# A nanobody interface with an ester cyclase

The target was an ester cyclase from an Anaerolineales bacterium.

Target sequence: MTPEEKMALVKGLILSRDVEAARQHPGLAEEIPMLQMLAIAFSDVEVAVPLQFCDGDWVATQAIYHQTHTGSFMGIPATNKRIKTEVLMFHRVVDGKIVQQHSQANSAEMMGELGALRRFDH

Starting nanobody, numbered sequentially rather than by an antibody scheme: EVQLVESGGGLVQPGGSLRLSCVGSGRTLSDYLLGWYRQAPGQEPEFLARILLNDITYYADSVKGRFTISRDLAKSTVYLQMDYLKPEDTAVYYCNAFDVNRMRPAWGQGTQVTVSS

Modelled complex:
Amino acid sequence: MTPEEKMALVKGLILSRDVEAARQHPGLAEEIPMLQMLAIAFSDVEVAVPLQFCDGDWVATQAIYHQTHTGSFMGIPATNKRIKTEVLMFHRVVDGKIVQQHSQANSAEMMGELGALRRFDH
Amino acid sequence: EVQLVESGGGLVQPGGSLRLSCVGSGRTLSDYLLGWYRQAPGQEPEFLARILLNDITYYADSVKGRFTISRDLAKSTVYLQMDYLKPEDTAVYYCNAFDVNRMRPAWGQGTQVTVSS
């Protein structure tokens, strides 16, 4: 696969949010339960990918999600608030498959809107 | 990684009470959404209670008014006080800690609660 093909594979999965397509990638197996939980909890999802790089097998991706909290999330009832979340991801692509993934979410806005943050956090 | 160990389960008569404890180690519990689930044989896990970082609580309708979640961060412990127990409360009870930055749950091994006369 070319670097462009690896980036397109990863971006396609991110933008589609297709759980069944994700199941075809061994490196995403541990993400599947969380993807299903998020699909129940949030609707009206908009995803942007402002930045993406590829070096060797690794694709780095910045994703920005805007989504509405319309279902239960970790026992928190729907708030109907519009939530912005940034996720930074690294995917290792080998032979057309994602075999490894690391991610970190900047979820402070989400947790604040859901009432989850401590009030004295500074 | 946080490790979670439940205790306090056992046999209790209908109408009785139990207090479950869950001790966390490896990481502080102050940065986790803490909760309790239960699972009876052959059934899907059922959410019971959640305590947020700001101590706001949520309960499933099936246990609201009977169960109380609390935490003692100094002891790295989350509790489930269970009152007015019924035979249908019989299950394995699991402690849950959710890391909001990694979007990852951690689970304990479970403790059996049996409500029978």

All structures were generated by a model, and all effects on binding were predicted from them, not measured.

## CDR2 and CDR3 against the target's loops

Design 1, Y58→F + N96→S, was a poorer predicted binder than the starting baseline. In CDR2, Y58 had rested on the target's G75, I76 and P77, while N96 in CDR3 only grazed target M74. The tyrosine hydroxyl may have mattered, but the variant could not be placed reliably enough to tell.

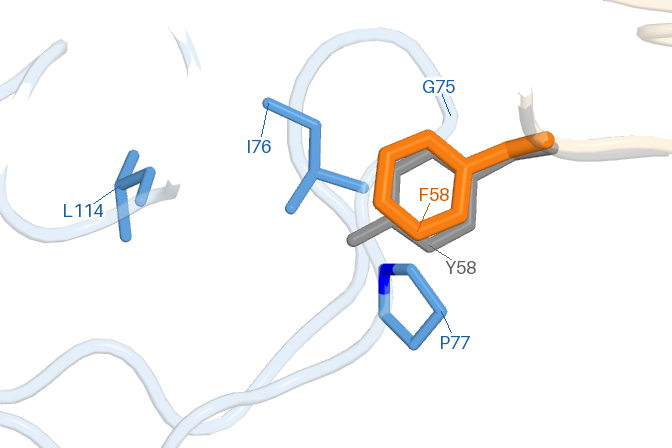
Y58→F beside target G75, I76 and P77, with the old side chain gray, the new one orange and target residues blue. These views use one predicted model apiece and draw its polar contacts as dashes; the description keeps to bonds found in a majority of the models.

Design 2, L53→Y + Y58→P, also underperformed in silico. L53 in CDR2 had lain against target A116 and L117, hydrogen-bonding backbone to backbone with A116. The new pose was uncertain, though proline plausibly removed the broad face that Y58 offered the target.

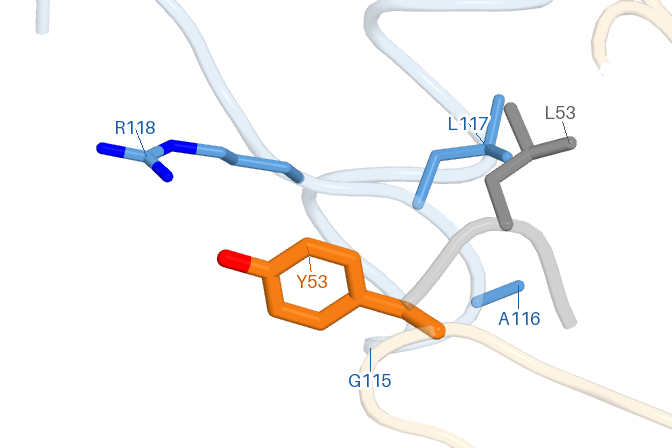
L53→Y near target A116, L117 and R118.

Design 3 made the CDR3 edits V100→L + N101→H and performed about level with the baseline in silico. Leucine preserved valine's contact with target M111 and its backbone hydrogen bond to target S107. Histidine gained a backbone bond to target A105, but binder L53 lost its bond to target A116, perhaps cancelling the gain. Neither edit was kept.

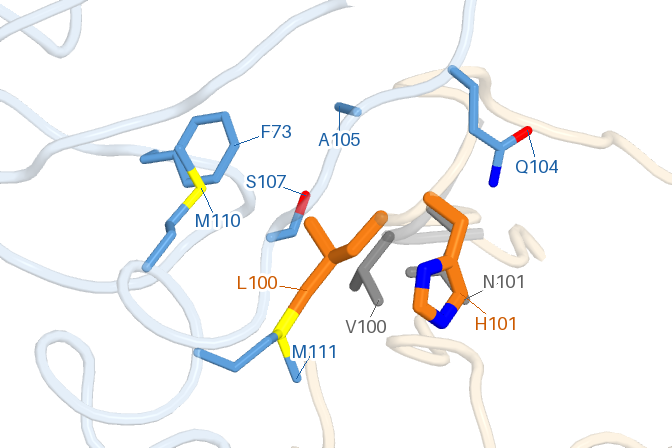
V100→L + N101→H among target A105, S107 and M111.

With F98→Y + N101→E + M103→P, all in CDR3, design 4 was a poorer predicted binder. F98 had nestled among target M34, F73 and M74, and M103 against target M34 and M110. No dependable pose emerged. A hydroxyl in oily surroundings, a new charge or a proline-constrained loop could each have been responsible.

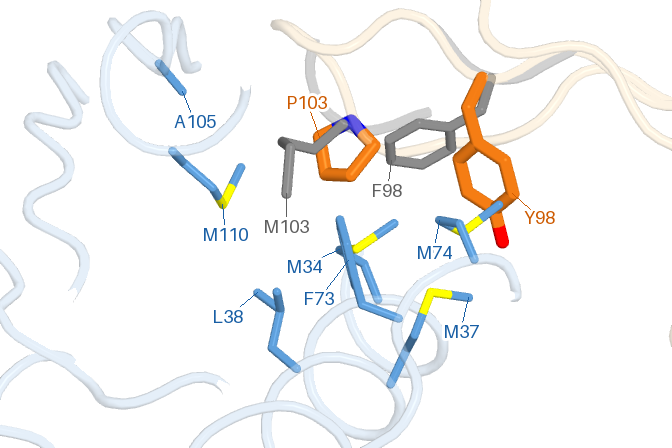
F98→Y + M103→P overlaid on the baseline pose, near target M34, F73, M74 and M110.

Design 5, R50→F + L53→F, underperformed in silico. R50 in CDR2 had touched target M74 and hydrogen-bonded to its backbone, a bond phenylalanine's side chain cannot make. The ring at 53 may also have suited target A116 and L117 less well, although the binding geometry remained unresolved.

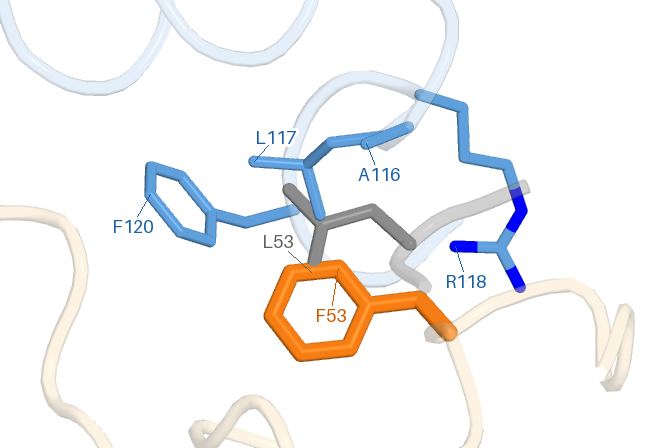
L53→F beside target A116, L117 and R118.

N54→W + Y58→L + F98→M made design 6 a poorer predicted binder. The edits replaced CDR2's hydrogen-bond donor to the target G115 backbone and removed rings from contacts with target G75–P77 and M34, F73 and M74. With no trustworthy pose, their effects could not be separated.

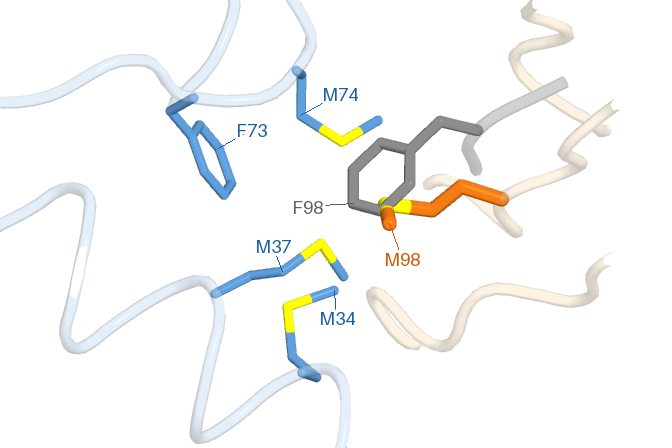
F98→M among target M34, M37, F73 and M74.

## Around the target's M74 loop

Design 7, R50→S + P105→G, outperformed the baseline in silico. Serine retained both the contact and the backbone hydrogen bond with target M74, which framework F47 now also reached. In CDR3, G105 brushed target E30 and M34, where proline had made no lasting contact. Binder N101 and R102 gained backbone bonds to target Q104 and S103, although L53 let go of target A116. A smaller residue at 50 and a more flexible CDR3 may have allowed closer seating. Both edits entered the baseline.

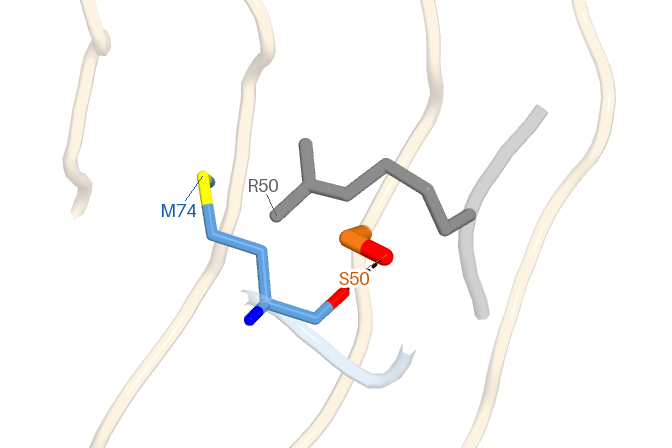
R50→S beside target M74.

Design 8 tried S50→R + D55→G + M103→L and was a poorer predicted binder. Arginine still bonded to target M74, and binder L53 recovered its bond to target A116, but the new F47 and R102 contacts vanished, consistent with a small residue suiting position 50. L103 kept target A105 but lost M110, while position 55 in CDR2 stayed clear of the target.

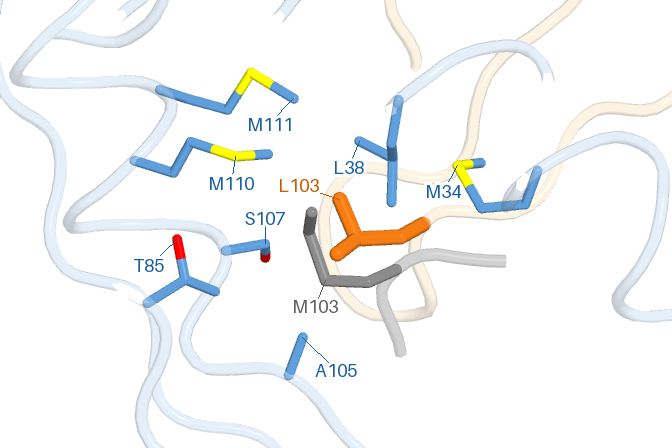
M103→L near target M34, A105 and M110.

Design 9, L52→E + Y58→R, underperformed by a wide margin in silico. Both CDR2 residues had covered nonpolar target surface, L52 at I76 and A116, and Y58 at G75–P77. Burying charges there would probably be costly, though the model found no convincing arrangement.

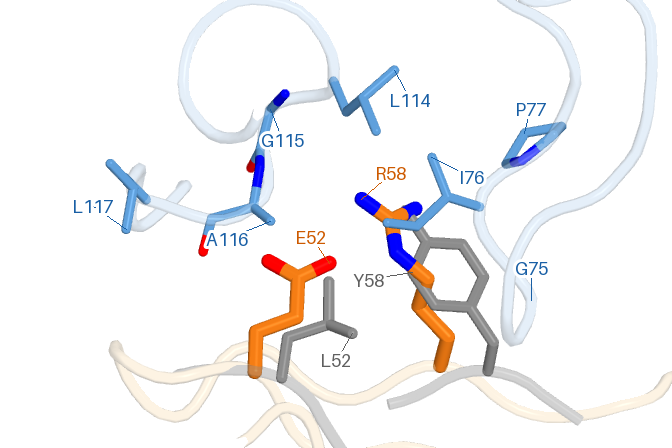
L52→E + Y58→R near target G75, I76, P77 and A116.

## CDR3 between helix and strands

N54→D + M103→L + R104→S made design 10 a much better predicted binder. D54 traded asparagine's bond to target G115 for contact and a backbone hydrogen bond with target R118. L103 lay on the target's strands at V87 and S103, whereas methionine had touched A105 and M110. S104 met target E30, giving up arginine's salt bridge to target E31, and binder L33 reached target F73.

The same leucine edit had appeared in design 8 without these strand contacts, so its value probably depended on its neighbours. All three edits were carried forward.

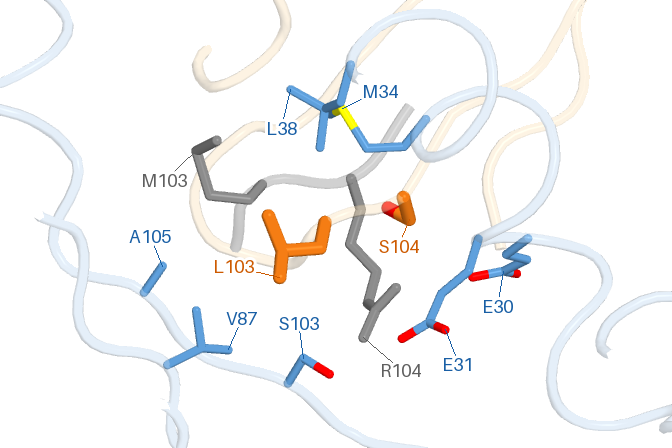
M103→L + R104→S among target E30, E31, V87 and S103.

Design 11, G35→N + L52→F, was a far poorer predicted binder. G35 in CDR1 had only skimmed target M74, and L52 had been in contact with target I76. Both replacements added bulk, so crowding was a possible cause, but the complex was too uncertain to confirm it.

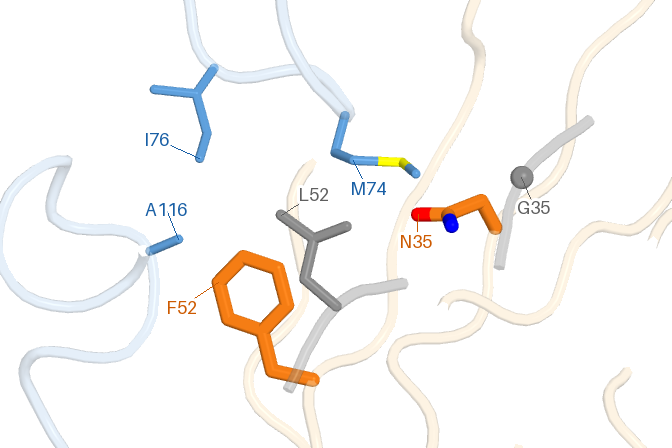
G35→N + L52→F near target M74, I76 and A116.

Design 12, F98→L + S104→R, outperformed the baseline in silico and replaced it. Leucine held phenylalanine's contacts with target P33, M34, M37 and M74 and added F73, suggesting that this hydrophobic patch did not require a ring. The restored arginine formed a salt bridge with target E30 and a hydrogen bond to the target Q101 backbone. Binder Y37, V100 and L103 also gained nonpolar contacts. Either edit could have driven the improvement.

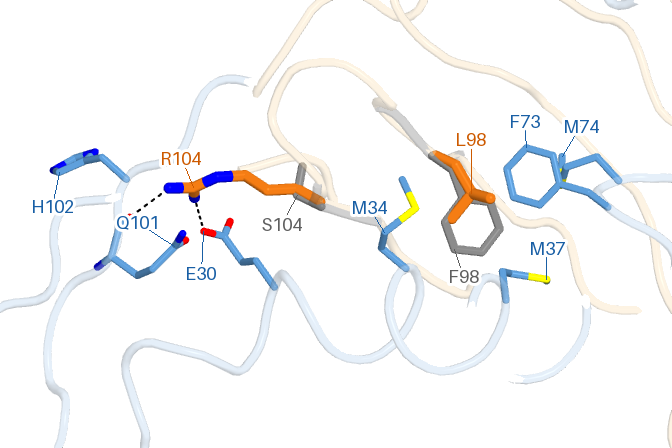
F98→L + S104→R among target E30, M34, F73, M74 and Q101.

## The flanks of the hydrophobic surface

With L33→E + L52→V + D54→T, design 13 underperformed in silico. L33 in CDR1 had spanned target F73, M74 and M111, but glutamate retained only M74, as might be expected of a charge on oily surface. The shorter V52 no longer reached target I76, and T54 touched target L117 instead of R118. Binder R104 lost its salt bridge to target E30, although R27 gained one.

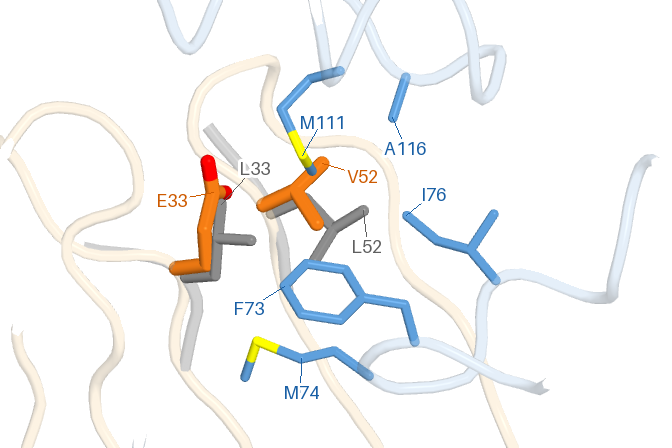
L33→E + L52→V near target F73, M74, I76 and M111.

Design 14, L53→I + D54→N + N101→L, was a better predicted binder. I53 settled against target A116 and R118, where leucine had by then lost steady contact, while N54 only brushed target L117 and R119. L101 surrendered asparagine's hydrogen bonds to target S107 but kept the backbone bond to A105 and leaned on Q104 and M111. Binder R27 and D31 gained salt bridges to target E30 and R118. The added packing and charge pairing plausibly outweighed the losses, and all three edits joined the baseline.

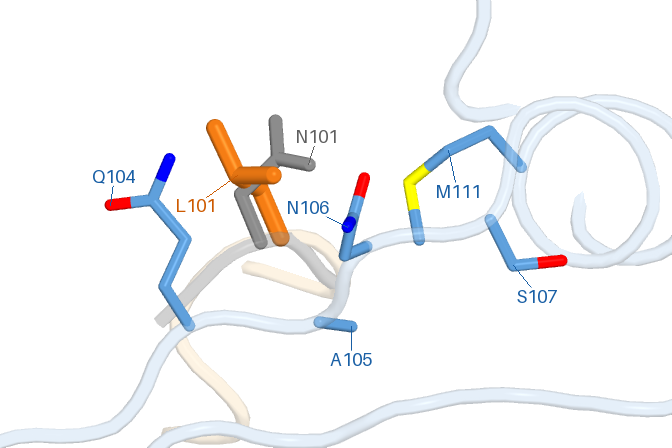
N101→L beside target Q104, A105, S107 and M111.

## The surface beneath CDR3

V100→I + L103→N left design 15 a poorer predicted binder. Isoleucine kept valine's contacts with target M34, F73, M111 and L114 but lost A116. Leucine had fitted against target M34, V87 and S103, whereas asparagine made only glancing contacts. A polar amide probably suited this largely nonpolar site less well.

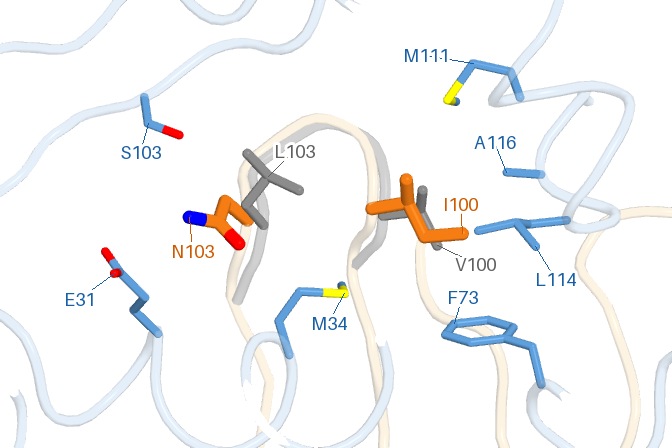
V100→I + L103→N among target M34, F73, S103 and M111.

Design 16, N96→R + L103→D + R104→G, underperformed severely in silico and yielded no credible pose. N96 had sat just within reach of target M37 and M74, where arginine may have been too bulky. Aspartate put a charge in leucine's hydrophobic site, near the target's acidic E30 and E31, and glycine removed the side chain that had rested on E30.

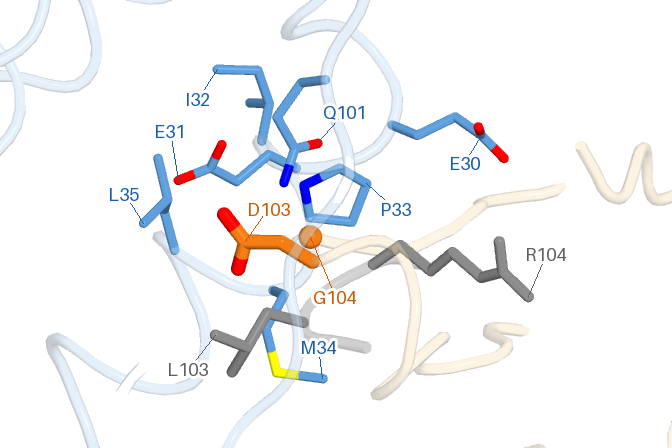
L103→D + R104→G overlaid on the baseline pose, near target E30, E31 and M34.

## The interface as a whole

Design 14 was the best overall, a much better predicted binder than the start, with a confidently modelled interface. Its net edits were R50→S + L53→I + F98→L + N101→L + M103→L + P105→G.

Final sequence: EVQLVESGGGLVQPGGSLRLSCVGSGRTLSDYLLGWYRQAPGQEPEFLASILINDITYYADSVKGRFTISRDLAKSTVYLQMDYLKPEDTAVYYCNALDVLRLRGAWGQGTQVTVSS

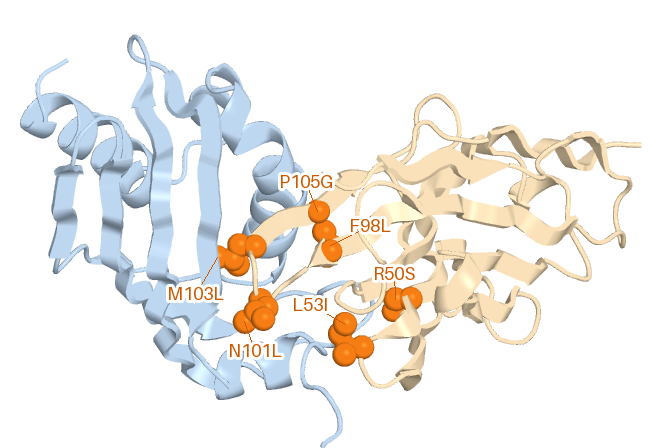
The final complex, with the target pale blue, the binder pale orange and side chains that differ from the start as orange spheres.

The predictions favored aliphatic CDR3 side chains over the target's hydrophobic surface: L98 and V100 around target M34 and F73, L101 against target M111, and L103 against target V87. Along the target's M74–P77 loop, they favored binder L33, F47, L52 and Y58, with a small hydrogen-bonding serine at 50. They also favored I53 beside target A116, a flexible G105, and complementary charges at the rim, where binder R27 met target E30 and binder D31 met target R118.

The changes to avoid appeared to be charge at binder positions 33, 52, 58 or 103, a polar amide at 103, aromatic rings at 50, 52 or 53, and any of the tested replacements for Y58. Because edits always came in groups, these preferences remain inferences from combinations.